Antibody variants against a shrimp fibrinogen-related protein

The target is fibrinogen-related protein 1 isoform 4 from Penaeus vannamei, or possibly one domain of it: MRPRRRVSARRTSGSGSGGWTTFLKRQQQSVQEDFARQWEEYRDGFGDVNSEHWLGLENLHKMTAAEPMVLRLEVKAFDGASRWAEWGTFSVADSETQYKLTVGDYSANSTLGDPLTFSRNISGMAFSTLDRDNDKLSLDCVEYYSSGGGWWYASCSDIKPTAPLTSSGRLNTLMTMWWTTSYPQWTSLKEVKFMFRPKERSEFCML

The starting binder is an antibody Fv: VH: QVQLQQSGPELVRPGVSVKISCKGSGYTFSDHAMHWVKQSHAESLEWIGVIIIIFDEINYNQKFKDKATMTVDISSSTAYLELARLTSEDSAIYYCARAYNKKLFAAYWGQGTLVTVSS VL: DIVMTQTPKFLLVSAGDKVTITCKASQSVSSLITWYQQKPGQSPKLLIYYAQYRATGVPDRFTGSGYGTDFTFTISTVQAEDLAVYFCQQSRNYPYTFGGGTKVEIK

Backbone model:
Amino acid sequence: MRPRRRVSARRTSGSGSGGWTTFLKRQQQSVQEDFARQWEEYRDGFGDVNSEHWLGLENLHKMTAAEPMVLRLEVKAFDGASRWAEWGTFSVADSETQYKLTVGDYSANSTLGDPLTFSRNISGMAFSTLDRDNDKLSLDCVEYYSSGGGWWYASCSDIKPTAPLTSSGRLNTLMTMWWTTSYPQWTSLKEVKFMFRPKERSEFCML
Amino acid sequence: QVQLQQSGPELVRPGVSVKISCKGSGYTFSDHAMHWVKQSHAESLEWIGVIIIIFDEINYNQKFKDKATMTVDISSSTAYLELARLTSEDSAIYYCARAYNKKLFAAYWGQGTLVTVSS
Amino acid sequence: DIVMTQTPKFLLVSAGDKVTITCKASQSVSSLITWYQQKPGQSPKLLIYYAQYRATGVPDRFTGSGYGTDFTFTISTVQAEDLAVYFCQQSRNYPYTFGGGTKVEIK
Repeated sequence: MRPRRRVSARRTSGSGSGGWTTFLKRQQQSVQEDFARQWEEYRDGFGDVNSEHWLGLENLHKMTAAEPMVLRLEVKAFDGASRWAEWGTFSVADSETQYKLTVGDYSANSTLGDPLTFSRNISGMAFSTLDRDNDKLSLDCVEYYSSGGGWWYASCSDIKPTAPLTSSGRLNTLMTMWWTTSYPQWTSLKEVKFMFRPKERSEFCML
Repeated sequence: QVQLQQSGPELVRPGVSVKISCKGSGYTFSDHAMHWVKQSHAESLEWIGVIIIIFDEINYNQKFKDKATMTVDISSSTAYLELARLTSEDSAIYYCARAYNKKLFAAYWGQGTLVTVSS
Repeated sequence: DIVMTQTPKFLLVSAGDKVTITCKASQSVSSLITWYQQKPGQSPKLLIYYAQYRATGVPDRFTGSGYGTDFTFTISTVQAEDLAVYFCQQSRNYPYTFGGGTKVEIK
């Protein structure tokens, strides 16, 4: 029986880290969550909010449509190094667009290079799963590149955060999670977390 | 309309090599992965490997790494399987199989090439 | 290597019977399972992909289900022309291993 996924109304992961809602979490655990899911599961969400999980495209859409959101990516490498990136624009459109991603306004303060929009730009892409190919490559990015993990692939992407997670940072295949903008090509990451929160209004910020 | 035409049967002595061809027609050859599969008997299919032609990427079943060599000639729309240092255990039907659309799993199969290694 | 254990190895049935074939993977393959039919003297033919989707032109009597390690292929009302060997194959991890096959014969 698949565990029920809880939609969190809280903006934190319970750590008091500033109101963030996590939509994708990858970590080392005894039984890894299987991210080679089909469209309905990616739409509705899967996994356990206290471990590896996917929030759900419909939940992402509803929350990012309700108010402007910012995006944060946190990663941890096997050597213990931690890096992060932020984008000032993040939204996911409705099911009629196949949950089209909008992401932009990469923050220059980030310690991680922009893996979403700089080189292989995935902003504007519809979501792809095993059973729904919306990418721009002549081969299916989800099957070929991600080993079944869903994502907003173009041709394909600089990252594959839903690909199988390895137990070490050394790679010899394209079937594992890796990073091209801030790490040597073929680098697997130990932990990955994508989160979002409402964009703060500043009464002192004059446009 | 997808057609895969394989070369004819081979009867060979142990120790020689054989090269099987698979000509694809009715589609753009380089847009689809090509698999090779060995069938030793009616209930035994073994995956030899796949070539992802647009990336020139080849993935072998390690069991066949020292036995089989897969190549392609895009200009003639032909895939090749070379089997080295044949023994009686290599006697089988060998299939080429093209992937389904943009996917990686095999969908369109050639007619098979019988290889018989006789003492 | 992922071992695909396919059962039963042999079925003798009458026309109109329901046929059920199972494949069990030694580790999760998610839904990355295909089912093939090989009639006597013919090449394999794709029937089912991603565990549940019928390939173009495949009759409705052929269905598949399952996720993870346990997969089921069903012929709801078997016909004389369904005499064949049926194979599952996983495409989650290299090498893309096959099940041992199920020979279906019609009385």

The site is mostly loops, around Asp34 to Gln38 and Leu130 to Asp140, together with Glu143 and Tyr144 in a helix. Binder residues carry H: for the heavy chain or L: for the light, and target residues have no prefix. Numbering runs sequentially along each chain.

Every structure and outcome here is a computed prediction, and none comes from an assay. Each variant is built on and compared with the incumbent, the best design so far, beginning with the starting Fv.

1. Problem: What does H:Ile53Leu/L:Gln52Asn/L:Tyr53Asn do? Solution: The variant ranks lower and is dropped. In the incumbent, L:Gln52 hydrogen-bonds to Gln38, L:Tyr53 both hydrogen-bonds to and rests against Asp131, and H:Ile53 has no stable contact. Shorter side chains in CDR-L2 may fall short of these partners, but the variant cannot be placed reliably, so its contacts are unknown.

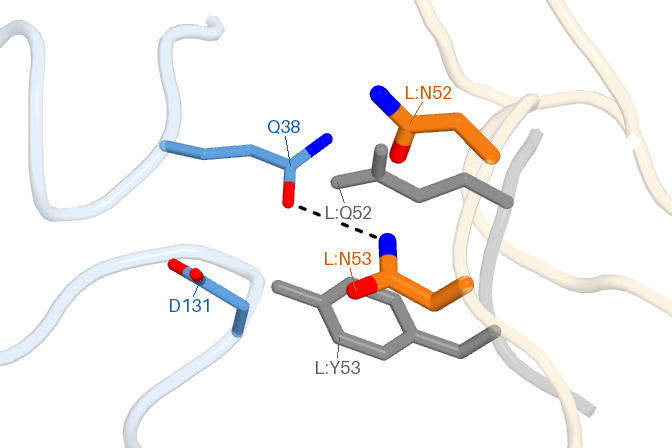
L:Tyr53Asn and L:Gln52Asn near Gln38 and Asp131, with old side chains gray, new ones orange and target residues blue. The close-ups each come from a single predicted structure, whose polar contacts are dashed; the description keeps to bonds found in a majority of the models.

2. Problem: How does H:Asp31Ala/H:Leu104Met/L:Ser91Asn/L:Tyr94Gln fare? Solution: It is expected to hurt, and the incumbent stays. Of the replaced residues, only H:Leu104 in CDR-H3 is well engaged, lying against Glu143 and Tyr144 and bonding to Glu143 through its backbone. A more flexible methionine might fit less well, though with no dependable model of the complex, no single change can be blamed.

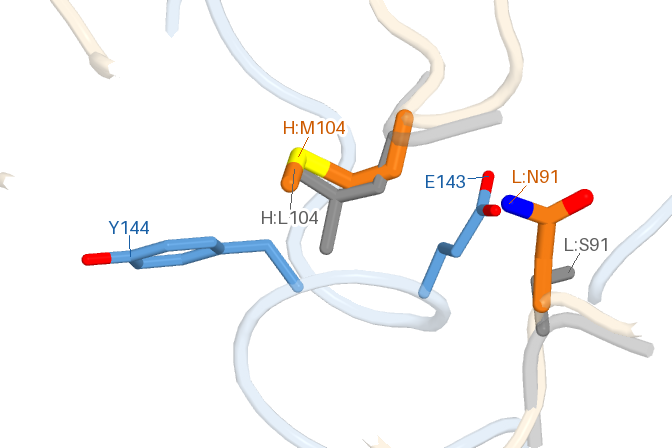
H:Leu104Met and L:Ser91Asn beside Glu143 and Tyr144.

3. Problem: What follows from H:Glu57Asp/L:Gln52Asn? Solution: The pair ranks higher and becomes the incumbent. In CDR-H2, H:Asp57 keeps the hydrogen bond to Tyr144 but no longer leans on that residue. L:Asn52 gives up the bond to Gln38, while L:Tyr50 gains one to the Leu130 backbone, and H:Ile54 loosens from Leu139. These contacts do not clearly explain the gain, but L:Gln52Asn alone now seems an unlikely cause of variant 1's result.

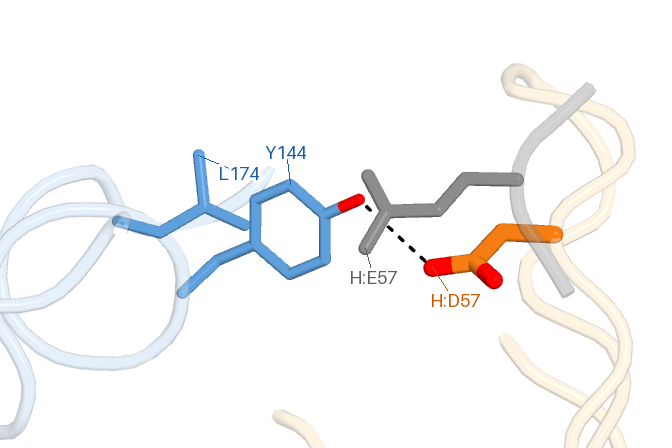
H:Glu57Asp with Tyr144 and Leu174.

4. Problem: Where does H:Ile52Val/H:Ile54Leu rank? Solution: Higher, so both changes are carried forward. The smaller H:Val52 still sits against Tyr144, and H:Leu54, like the isoleucine before it, only grazes the loop around Ser138 and Leu139. Both CDR-H2 positions remain hydrophobic, and the contacts offer no evident reason for the improvement.

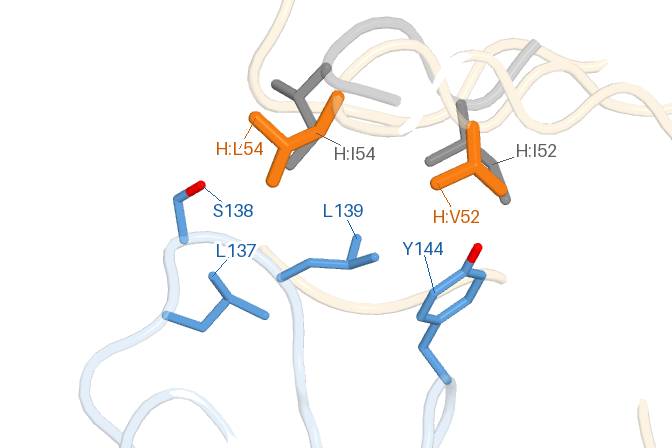
H:Ile52Val and H:Ile54Leu near Leu137, Ser138, Leu139 and Tyr144.

5. Problem: What is the effect of H:Ala33Val/L:Leu32Ile/L:Tyr50Phe/L:Tyr53His? Solution: The set is expected to help and is kept. L:Phe50 lacks the hydroxyl for tyrosine's bonds to Glu143 and the Leu130 backbone, yet its ring lies against Leu130, Asp131 and Glu143. L:His53 retains the contacts with Asp131 and adds a hydrogen bond to Gln38, as suits a ring that can both donate and accept. L:Ile32 stays on Leu130, H:Val33 brushes Leu139, and framework L:Tyr67 settles against Arg37. The credit cannot be divided among the changes.

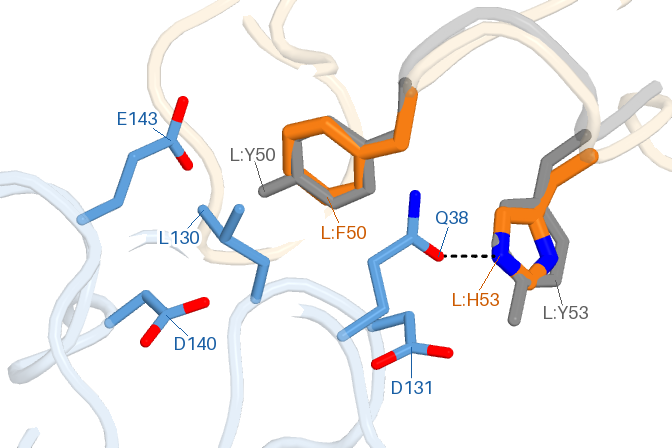
L:Tyr50Phe and L:Tyr53His among Gln38, Leu130, Asp131, Asp140 and Glu143.

6. Problem: How does H:Phe55Val/H:Lys103Phe/L:Phe50Tyr/L:His53Leu compare? Solution: It ranks far lower and is discarded. In the incumbent, H:Lys103 forms a salt bridge with Asp140 and bonds to the Leu130 backbone, H:Phe55 covers Leu137, Leu139 and Tyr144, and L:His53 bonds to Gln38 and Asp131. The variant has no trustworthy placement, but removing a positive charge, a broad hydrophobic surface and a polar ring together plausibly costs too much.

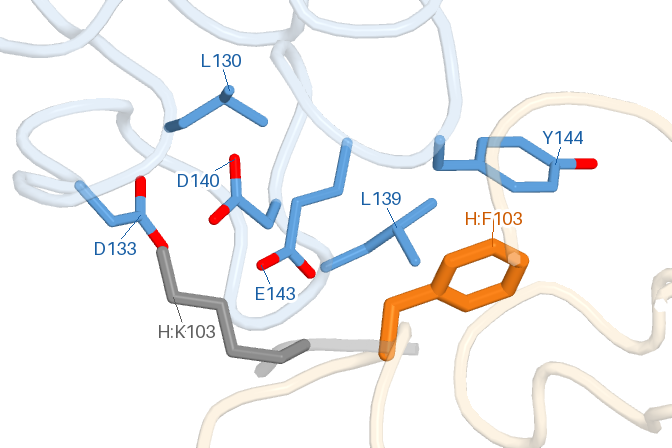
H:Lys103Phe amid Leu130, Asp133, Leu139, Asp140, Glu143 and Tyr144.

7. Problem: What comes of H:Asp31Lys/H:Ala99Gly/L:Phe50Leu? Solution: This variant ranks higher and takes over as incumbent. L:Leu50 keeps the backbone bond to Gln38 and the fit against Leu130 and Asp131, but withdraws from Glu143, which now forms a salt bridge with H:Lys103. The smaller residue may leave room for that pairing. H:Lys31 rests on Ser138 as aspartate did, with a charge that may better suit this acidic site. Neither alanine nor glycine at H:99 engages the target.

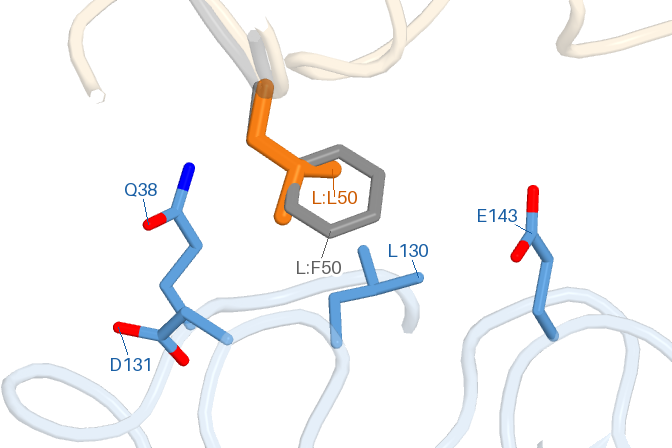
L:Phe50Leu with Gln38, Leu130, Asp131 and Glu143.

8. Problem: What happens with H:Leu104Asn/L:His53Glu? Solution: The pair is expected to hurt badly and is not kept. H:Asn104 preserves leucine's contacts but puts a polar group against the Tyr144 ring. L:Glu53 leaves Gln38 and Asp131, perhaps repelled by the aspartate. L:Leu50 also loses its bond to Gln38, and L:Tyr67 lets go of Arg37. New contacts from H:Leu54 to Leu137 and from L:Arg92 to Asp34 apparently do not compensate.

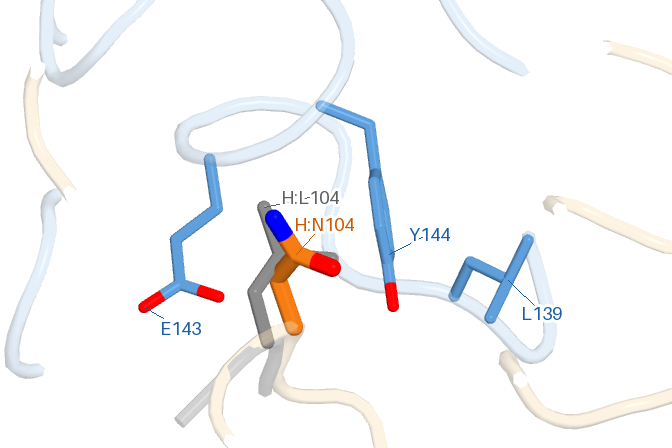
H:Leu104Asn beside Leu139, Glu143 and Tyr144.

9. Problem: How does H:Val52Leu/L:Leu50Tyr rank? Solution: Lower, leaving the incumbent in place. L:Tyr50 hydrogen-bonds to Glu143, and the salt bridge from H:Lys103 to that residue disappears, which suggests competition. The larger H:Leu52 reaches Leu139 as well as Tyr144, but H:Asp57 and H:Leu104 lose their hold on Tyr144. Bigger side chains seem to add contacts at their neighbors' expense.

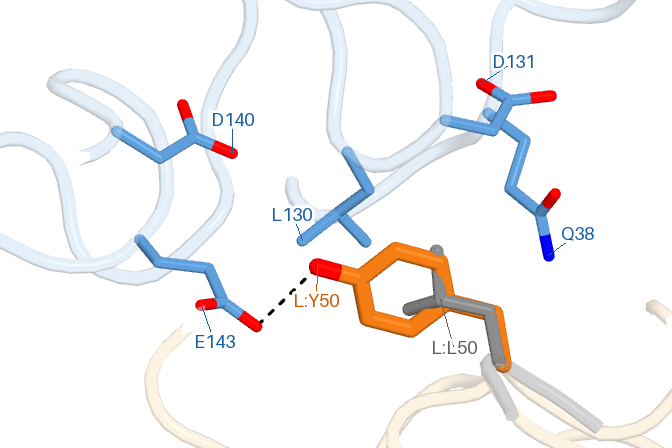
L:Leu50Tyr among Gln38, Leu130, Asp131, Asp140 and Glu143.

10. Problem: What does H:Leu104Glu/L:Ser28Pro bring? Solution: It is expected to hurt and is set aside. H:Glu104 loses leucine's contacts with Glu143 and Tyr144, and L:Pro28 loses serine's faint touch on Asp34. The antibody shifts: H:Val33 and H:His35 meet Tyr144, while H:Phe55 leaves both it and Leu137. Repulsion between the new glutamate and Glu143 is a likely cause.

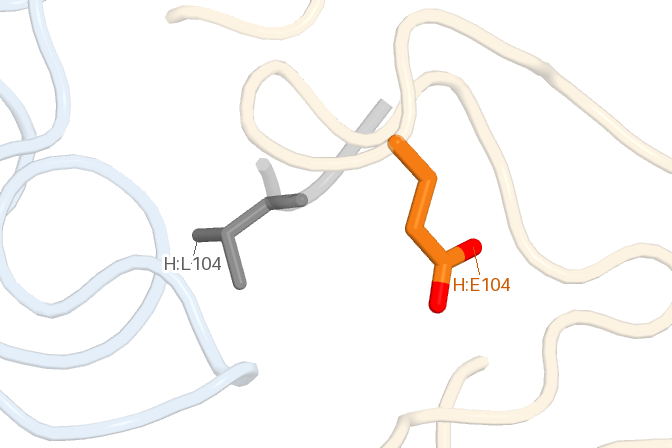
H:Leu104Glu, with the earlier binder overlaid on the new pose and no target residue near enough to draw.

11. Problem: Where does L:Ser31Gly/L:Leu50Phe stand? Solution: It ranks lower and is not adopted. Glycine has no hydroxyl, so the CDR-L1 hydrogen bond to Gln38 goes. L:Phe50 makes the same contacts as leucine, but H:Lys103 parts from Glu143. This again suggests that a ring at L:50 hinders that salt bridge, although either change could account for the decline.

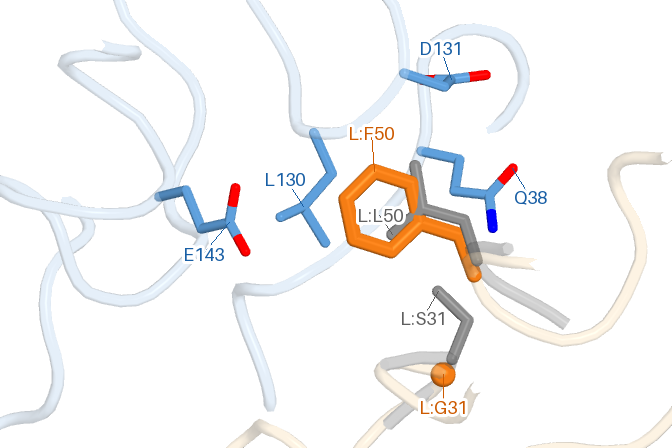
L:Leu50Phe and L:Ser31Gly near Gln38, Leu130, Asp131 and Glu143.

12. Problem: What is the outcome of H:Leu104Tyr/L:Ser31Thr/L:Asn93Arg? Solution: The variant ranks much lower, and the incumbent holds. H:Tyr104 keeps the contacts with Glu143 and Tyr144, L:Thr31 still bonds to Gln38, and L:93 stays clear of the target. The losses lie elsewhere: H:Val52 and H:Asp57 come off Tyr144, and L:Tyr67 loses its bond to Arg37. The bulky tyrosine may crowd the space around Tyr144.

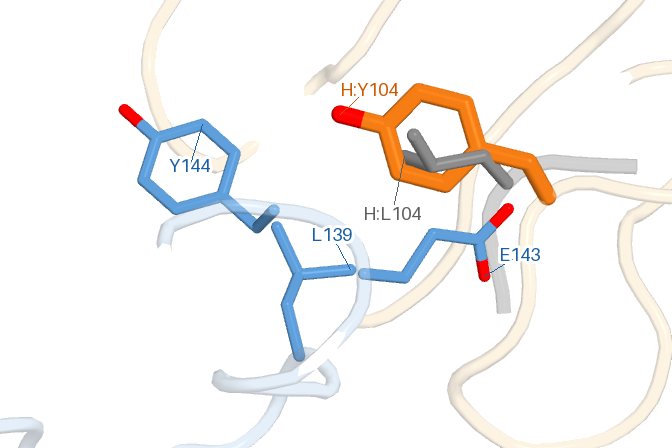
H:Leu104Tyr with Leu139, Glu143 and Tyr144.

13. Problem: How does H:Lys31Ser/H:Val52Lys/H:Phe55Thr/H:Lys102His do? Solution: It is expected to hurt greatly and is abandoned. The incumbent's H:Lys102 runs along Ser138 to Asp140, bonds to the Leu137 backbone and forms salt bridges with Asp133 and Asp135. Histidine, shorter and mostly neutral, is unlikely to reproduce this. H:Val52 and H:Phe55 also trade hydrophobic side chains for polar ones beside Tyr144. The variant's position is too uncertain to confirm either explanation.

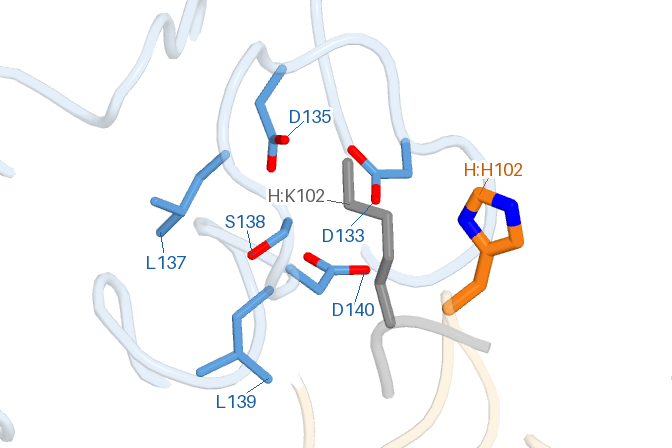
H:Lys102His with Asp133, Asp135 and Leu137 to Asp140, the variant superimposed on the earlier design's pose.

14. Problem: What results from H:Leu54Arg/L:Ser31Asp? Solution: The pair ranks far lower and is left behind. H:Arg54 only skims Leu137 and Ser138, much as leucine does, while L:Asp31 keeps the bond to Gln38 and sits closer against it. The contacts do not explain so large a drop. Placing charges where they find no opposite partner is one possibility.

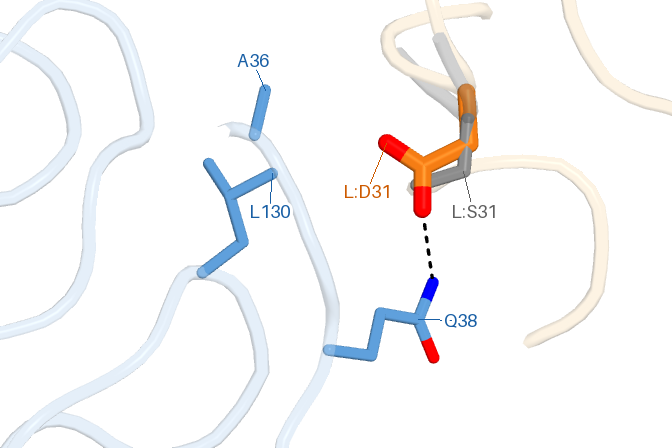
L:Ser31Asp near Ala36, Gln38 and Leu130.

15. Problem: What does H:Lys102Gln/L:Ile32Gly do? Solution: It is expected to hurt substantially, so the incumbent remains. H:Gln102 keeps the backbone pairing with Asp140 and bonds to the Ser138 backbone, but being neutral it loses the salt bridges with Asp133 and Asp135. L:Gly32 has no side chain to cover Leu130, and H:Lys103 loses its bridge to Glu143. Lost charge pairing and lost hydrophobic contact may both contribute.

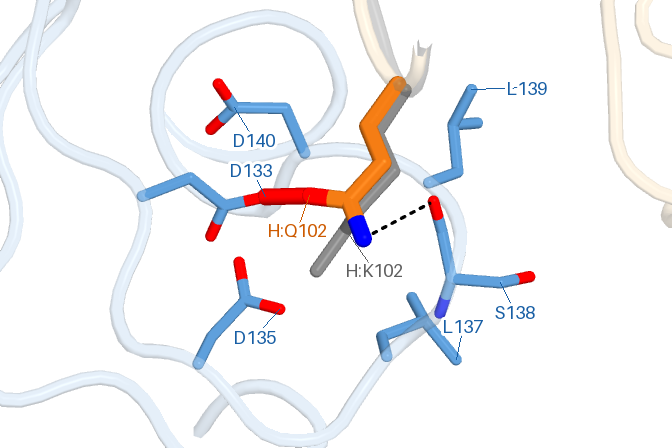
H:Lys102Gln with Asp133, Asp135 and Leu137 to Asp140.

The best design overall is variant 7, which ranks far higher than the start and has a confidently predicted interface. It carries H:Asp31Lys/H:Ala33Val/H:Ile52Val/H:Ile54Leu/H:Glu57Asp/H:Ala99Gly and L:Leu32Ile/L:Tyr50Leu/L:Gln52Asn/L:Tyr53His.

Its sequence is: VH: QVQLQQSGPELVRPGVSVKISCKGSGYTFSKHVMHWVKQSHAESLEWIGVIVILFDDINYNQKFKDKATMTVDISSSTAYLELARLTSEDSAIYYCARGYNKKLFAAYWGQGTLVTVSS VL: DIVMTQTPKFLLVSAGDKVTITCKASQSVSSIITWYQQKPGQSPKLLIYLANHRATGVPDRFTGSGYGTDFTFTISTVQAEDLAVYFCQQSRNYPYTFGGGTKVEIK

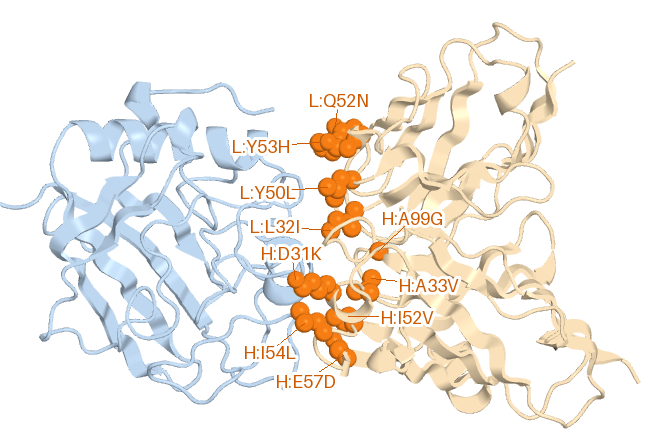
The whole final complex, with the target pale blue, the binder pale orange and side chains that differ from the start as orange spheres.

What does this target want from a binder? Since every variant combines changes, the lessons for single positions are inferences. The predictions favor long, positive side chains in CDR-H3, with H:Lys102 facing Asp133 and Asp135, and H:Lys103 facing Asp140 and Glu143. Around Tyr144 they favor hydrophobic residues of well-matched size: leucine at H:104, a compact valine at H:52, and phenylalanine at H:55 extending over Leu137 and Leu139. H:Asp57 supplies a hydrogen bond to the same tyrosine.

On the light chain, they favor aliphatic L:Ile32 and L:Leu50 against Leu130, surrounded by hydrogen-bonding residues: L:Ser31 and L:His53 for Gln38, L:Ser30 for Asp34, and L:Tyr67 for Asp34 and Arg37. They disfavor removing the charge from either CDR-H3 lysine, replacing H:Leu104, returning a ring to L:50, putting glycine at L:31 or L:32, and introducing acids at H:104, L:31 or L:53 against an already acidic surface.